# Fitting a nanobody to a Melioribacter adhesin E-like protein

A proline on one strand of the target, a surface-adhesin protein E-like domain-containing protein from Melioribacter, meets the starting nanobody in two ways: framework side chains rest against it, and an arginine hydrogen-bonds to its backbone.

Target: MLILVYIIQIILPLFQSDSENWVPVENYREGKLYVDASSLKKFDDDYYVWVLEEHDPPVKIESIDKKIYKTKTYFVINKPSKRYSIIQIIFYDINNNVLKSYSYNISEQVKYTSPILEGSKIESVMIQCIMLTDVRKPTNN

Starting nanobody: EVQLVESGGGLVQTGDSLRLSCAASGSTSPFLEMAWFRQAPGKQRELVARVLLLGSTEYADFAKVRFTISRDTAKQTVYLQMSSLRPEDTAVYYCAVAGLGFSYWGQGTQVTVSS

Predicted structure:
């Protein structure tokens, strides 16, 4: 009986973490920024990744009546061109209820609309994606 | 449809300040990014600064100290405050918005900095 309860308590947290795995973005010090290592995909030179940002203080925009405590954003990031696009963005309240979601179409002609600037938040996300997928080359080459 | 109206360009002297404005209209969804780009004669168009929907800002290295981007979300207007202008800042400055699967561009406003 006791051994079975102990196994369940260990297994249950692992199953919950396997659905999402929020890894802090190591080179970002201005707030709470994470990438989902479980959903991170690399196809050719593109990274597809969910990014979580926690807002403290929470943020208010006019199109959304409630304060925004978390944002999840689905990015496509291209390292060779140093460009990215946003595919989806989701805003959450304090209780993790979805306040609003926006989805954006990208095409082969306009796949990467935004430049990645040196020192930017999105550059830190890209570096974290590289670290999580390129374990054989820990140097910055 | 999305329309962008830039204003505030002109001829100024080295060391002067200038404020660019861009009013965006024609979208029912919020713009995820509002940005300023510039293109000097014979050069490629380059990002100067951008401001994201939740208010964070990002700058090109040449702009980090001398330029400030801001947005008025109620007016859907983006501003670029430029100070300590130099002749190498001479360019056409373009307003841009993103976040609907397209990039939308204004017609540009000329900034000329004389020595």
């Amino acid at each position: 009986m006791l051994i079975l309860v102990y196994i369940i308590q260990i297994i249950l947290p692992l199953f919950q973490s396997d659905s999402e795995n929020w890894v802090p973005v190591e080179n970002y010090r201005e707030g709470k920024l994470y990438v989902d290592a479980s959903s991170l995909k690399k196809f050719d030179d593109d990274y597809y990744v969910w990014v979580l940002e926690e807002h403290d203080p929470p943020v208010k925009i006019e199109s959304i009546d409630k304060k925004i405590y978390k944002t999840k954003t689905y990015f496509v990031i291209n390292k060779p061109s140093k460009r990215y696009s946003i595919i989806q963005i989701i805003f959450y309240d304090i209780n993790n209820n979805v306040l609003k979601s926006y989805s954006y179409n990208i095409s082969e002609q306009v796949k990467y609309t935004s430049p990645i600037l040196e020192g930017s938040k999105i550059e830190s996300v890209m570096i974290q994606c590289i670290m999580l997928t390129d374990v054989r080359k820990p140097t910055n080459n | 449809e999305v329309q962008l109206v830039e204003s505030g360009g002109g001829l100024v002297q080295t060391g002067d300040s200038l404020r660019l404005s861009c009013a965006a209209s024609g979208s029912t969804s919020p713009f995820l990014e509002m940005a300023w780009f510039r293109q000097a004669p014979g050069k490629q168009r380059e990002l100067v600064a951008r401001v994201l929907l939740l208010g964070s800002t990002e700058y090109a290295d040449f702009a980090k100290v001398r330029f400030t981007i801001s947005r008025d979300t109620a007016k859907q207007t983006v501003y670029l405050q430029m100070s300590s202008l130099r002749p190498e800042d001479t360019a056409v400055y373009y307003c841009a918005v993103a976040g609907l699967g397209f990039s939308y561009w204004g017609q540009g406003t000329q900034v000329t900095v004389s020595s």

That proline is target P115, and its binder partners are F37, L47 and R50. Numbering is sequential along each chain and follows no antibody scheme. Each round makes one replacement in the template, the best binder so far. Every structure and verdict here is a computer prediction, not a laboratory result.

## CDR3 beside target Y104

Q: Is the G99->S variant an improvement over the template for binding the target?

A: No, it is predicted to be a large step backward. Binder G99 only grazes target Y104, and with serine the nanobody has no reliable placement. The loop may need glycine's small size or backbone freedom.

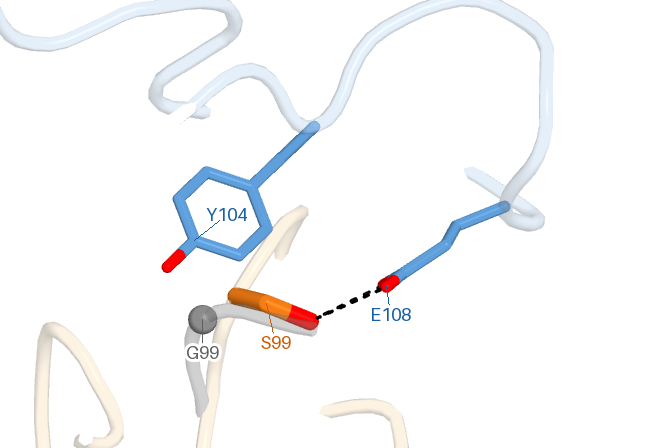
G99->S near target Y104 and E108, with the old side chain gray, the new one orange and target residues blue. Only one of the repeated predictions is pictured each time, with dashes for its possible hydrogen bonds; the discussion ignores those that don't recur across predictions.

## CDR2 near target S120 and F91

Q: Does E58->L undermine what the template already does well?

A: Yes, it severely undermines predicted binding. Binder E58 lies against target S120, whereas the leucine variant yields no dependable complex. A greasy side chain may be a poor substitute for a charged one at this polar spot.

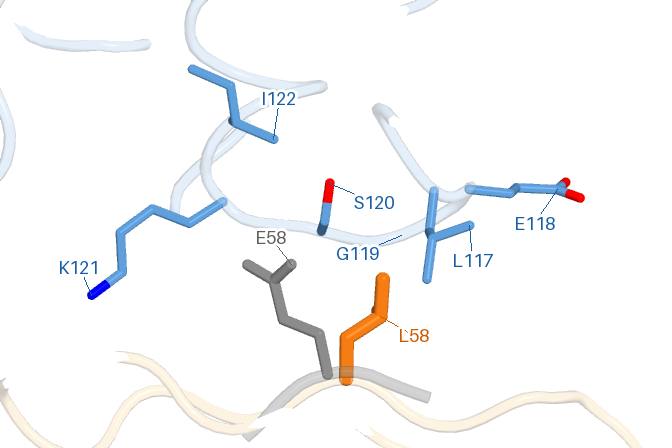
E58->L beside the target stretch from L117 to I122.

Q: Which better describes the L53->I variant: a stronger binder than the template, or a weaker one?

A: A stronger binder in the prediction, and it becomes the template. Binder L53 rests on target I61 and F91. Isoleucine keeps only the F91 contact, and binder L32 also loses its packing against target I89. These losses do not explain the gain, though isoleucine's branching may suit this hydrophobic patch.

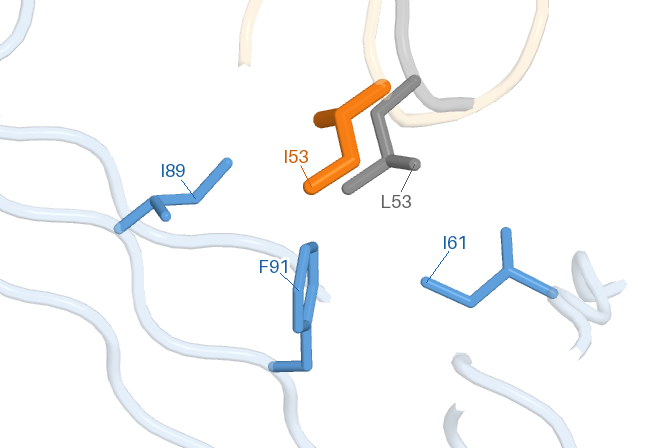
L53->I among target I61, I89 and F91.

Q: True or false: E58->H makes the nanobody a weaker binder.

A: True, it is predicted to become far weaker. In this template, binder E58 just brushes target L117, S120 and K121, yet histidine leaves the binding position uncertain. Perhaps glutamate's negative charge near the lysine matters more than direct contact.

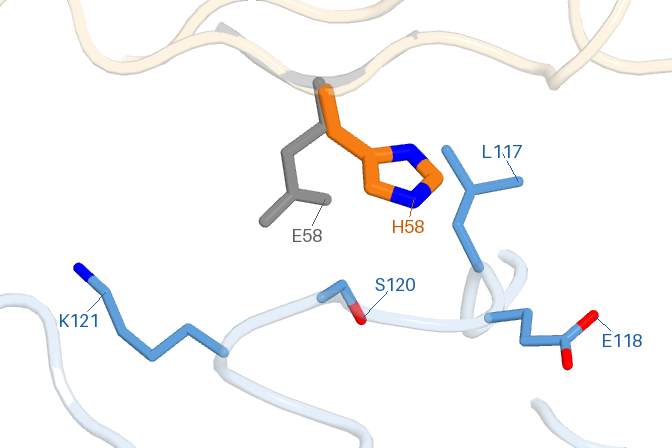
E58->H laid onto the template's pose, near target L117, E118, S120 and K121.

## Around target Y84

Q: Does E33->R improve on the template?

A: No, modelled binding takes a large step backward. Binder E33 hydrogen-bonds to target Y84 and S114, while the arginine variant cannot be placed with confidence. Arginine is longer, oppositely charged and unable to accept hydrogen bonds as a carboxylate does, any of which could matter.

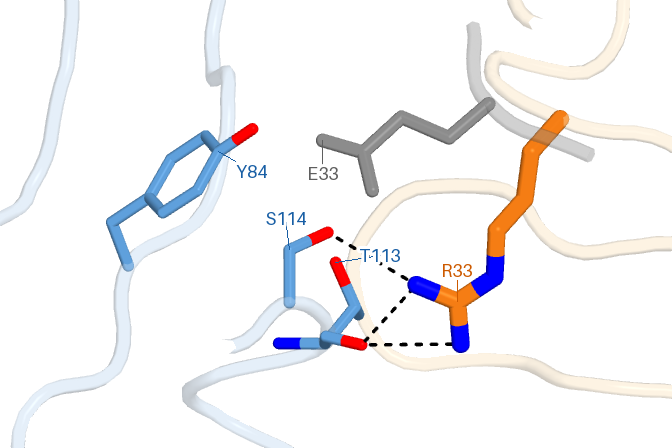
E33->R with target Y84, T113 and S114.

Q: Does E33->D undermine the template's hold on the target?

A: Yes, the predicted hold is much poorer. Aspartate keeps the charge but is one carbon shorter, and the hydrogen bonds to target Y84 and S114 give way to faint contact. Taken with the arginine result, this suggests that the position needs both an acceptor and glutamate's reach.

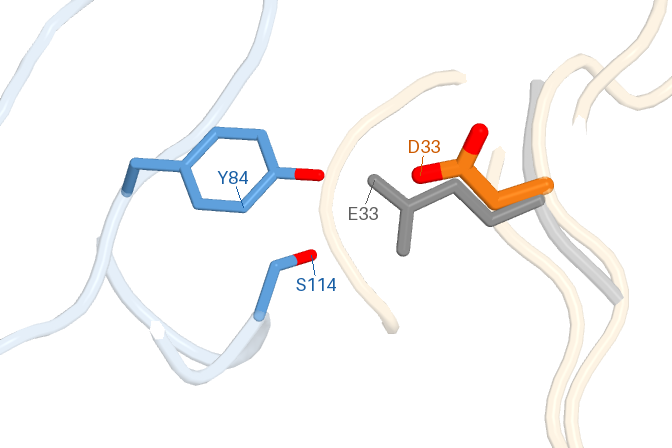
E33->D with target Y84 and S114.

Q: Is the L52->P variant a stronger binder than the template, or a weaker one?

A: A far weaker one, by prediction. Binder L52 hardly meets target Y84, so that contact does little to explain why the variant lacks a credible docking position. Proline restricts the backbone and removes its amide hydrogen, which may distort CDR2.

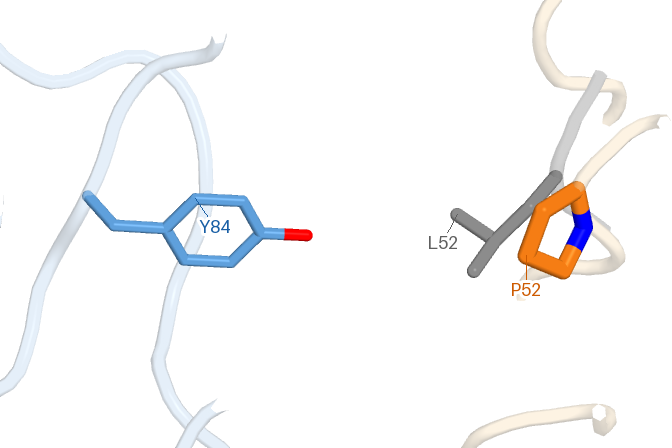
L52->P next to target Y84.

## Target Y102 to N105, and L117 to K121

Q: True or false: P30->W weakens binding to the target.

A: True, computed binding becomes weaker. Binder P30 sits against target Y102, and its backbone hydrogen-bonds to target Y104. Tryptophan only skims both tyrosines. The compact proline ring probably holds CDR1 in a shape that the larger side chain cannot preserve.

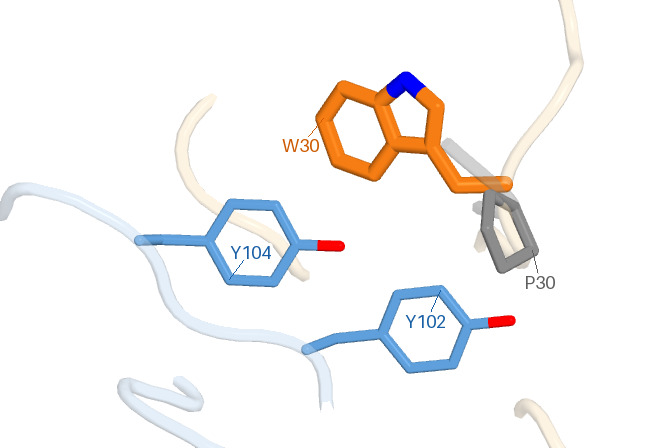
P30->W beside target Y102 and Y104.

Q: Is the E58->Y variant an improvement over the template?

A: No, it is a major predicted setback. Glutamate's light contacts with target L117, S120 and K121 give way to a complex with no trustworthy arrangement. Leucine, histidine and tyrosine all remove the negative charge, a plausible common cause that the contacts alone cannot establish.

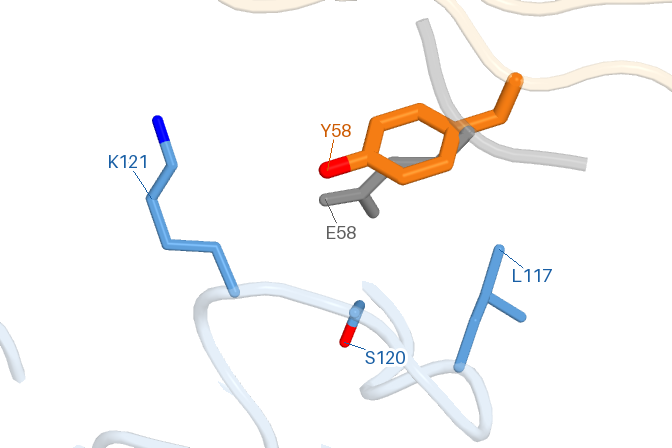
E58->Y near target L117, S120 and K121.

Q: Does L100->R undermine what the template does well?

A: No, it is predicted to keep pace, and the template retains leucine. Binder L100 leans on target Y104, which arginine scarcely touches. That packing seems to contribute little.

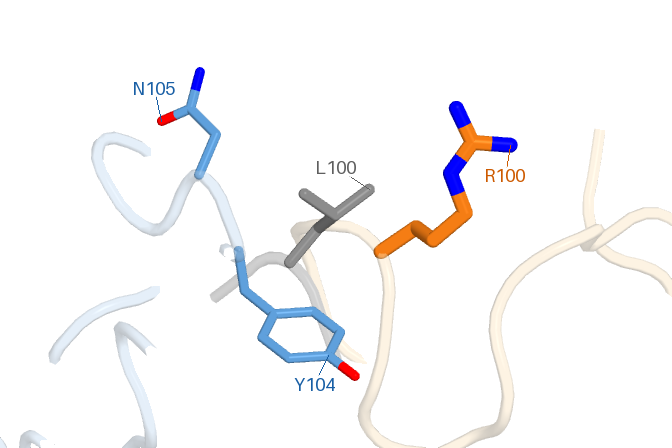
L100->R beside target Y104 and N105.

Q: Which describes the G101->F variant: a stronger binder or a weaker one?

A: A weaker one, as modelled. Binder G101 shares a backbone-to-backbone hydrogen bond with target N105, and phenylalanine trades it for packing against the same residue. Glycine may permit the geometry that this bond requires.

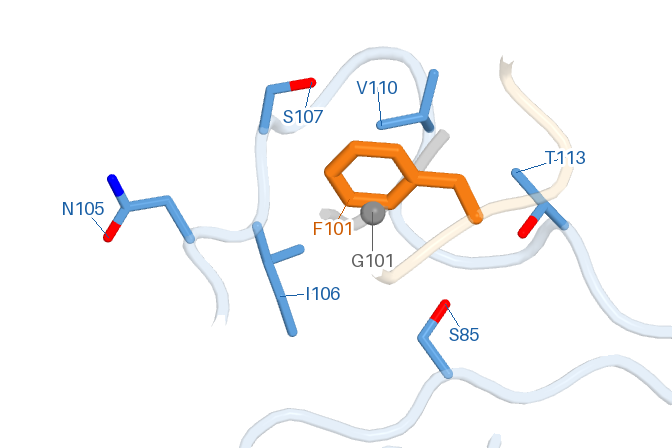
G101->F with target N105 and nearby S85, V110 and T113.

## CDR2 near target I89 and L117

Q: True or false: I53->N makes the nanobody a weaker binder.

A: True, its expected binding is far weaker. Binder I53 contacts target F91, while asparagine settles against target I89 instead. Elsewhere, binder L32 loses its packing on target I86, and binder S103 gains contact with target T113. Since leucine and isoleucine both fare better, the likely problem is a polar amide on a hydrophobic surface.

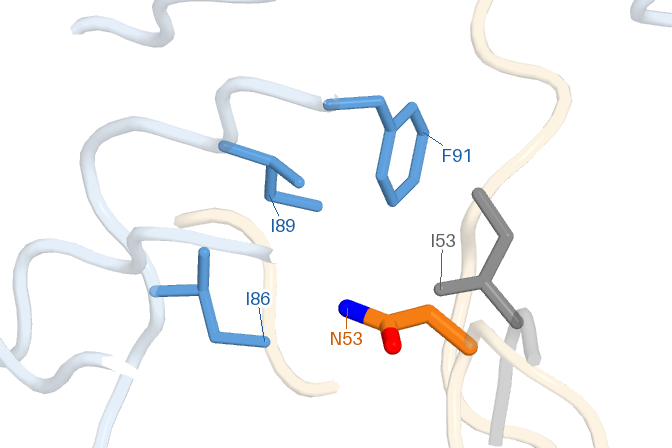
I53->N among target I86, I89 and F91.

Q: Does Y59->L improve binding over the template?

A: No, the prediction puts it on par, so tyrosine stays. Both side chains make only glancing contact with target L117, consistent with a position at the margin of the interface.

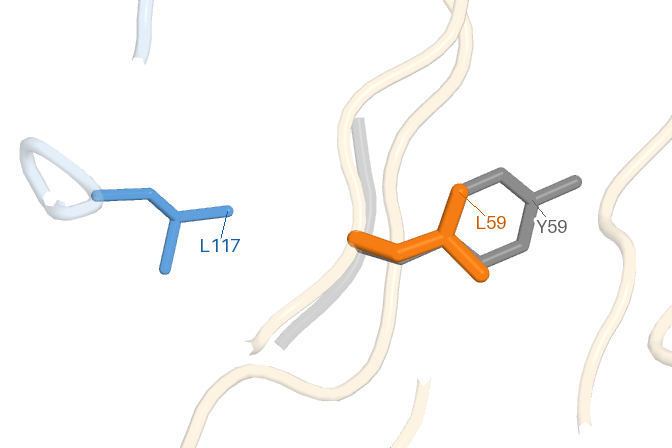
Y59->L next to target L117.

## Around target I86 and T113

Q: Does L32->Y undermine what the template already does well?

A: No, it builds on it, with better predicted binding, and becomes the template. Binder L32 lies against target I86 and Y104. Tyrosine keeps both, adds target S85, and hydrogen-bonds to target T113 and the backbone of target I86. Meanwhile, binder I53 gains packing against target I89 and Y102, and binder L100 loses its packing against target Y104. The gain plausibly comes from a ring that preserves nonpolar contact while carrying a hydroxyl to polar partners.

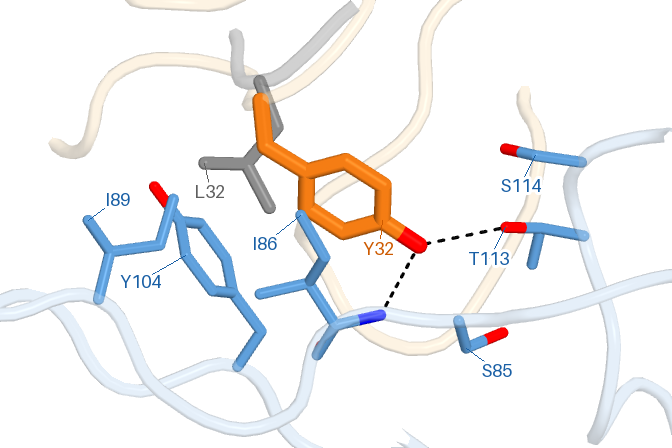
L32->Y with target S85, I86, Y104 and T113.

Q: Is the S103->R variant a stronger binder than the template, or a weaker one?

A: A stronger one in the prediction, and it is carried forward. Binder S103 rests against target T113. Arginine keeps that contact and hydrogen-bonds to the backbone of target T113 and to target S114. These bonds appear to outweigh two costs: the new positive charge sits close to target R83, and binder E33 loses its hydrogen bond to target Y84.

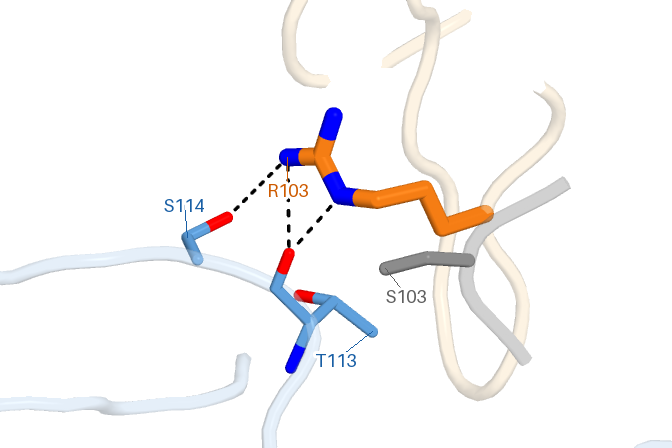
S103->R beside target T113 and S114.

## The whole interface

The best design combines L53->I + L32->Y + S103->R. It is predicted to bind far better than the starting nanobody, with a confidently modelled interface.

Final nanobody: EVQLVESGGGLVQTGDSLRLSCAASGSTSPFYEMAWFRQAPGKQRELVARVLILGSTEYADFAKVRFTISRDTAKQTVYLQMSSLRPEDTAVYYCAVAGLGFRYWGQGTQVTVSS

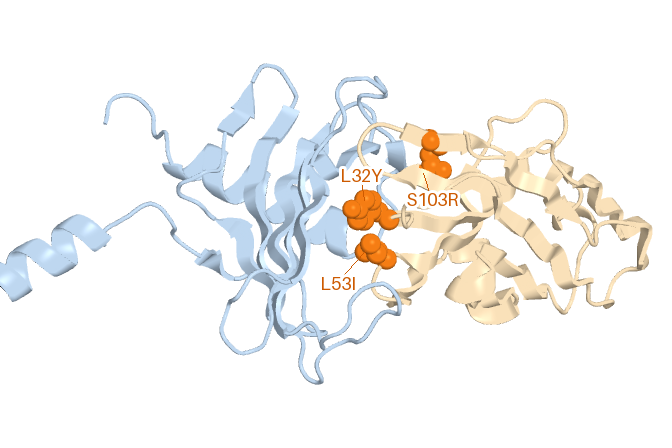
The final complex, with the target pale blue, the binder pale orange and side chains that differ from the start as orange spheres.

The predictions favor hydrophobic cover across the target's strands. Binder I53 meets target I89 and F91, binder Y32 meets target I86, and compact binder P30 meets target Y102. Packing is the clearest lasting role of Y32, as its hydrogen bonds are not evident in the final model.

Several untested binder residues complete the surface. L54 lies against target H55, V59, I61 and F91, while F37, L47 and R50 gather at target P115, with L47 also reaching target L117. Binder D61, also untested, remains near the like charge of target E118.

For polar contacts, the predictions favor binder side chains with reach: glutamate at 33 for target S114, and arginine at 103 for target T113 and S114. They also favor keeping binder E58, L52, G99 and G101, while binder positions 59 and 100 each tolerate the one replacement tried. They argue against a polar residue at 53, a shortened or oppositely charged side chain at 33, loss of the acid at 58, proline at 52, serine at 99, and large aromatic rings at 30 or 101.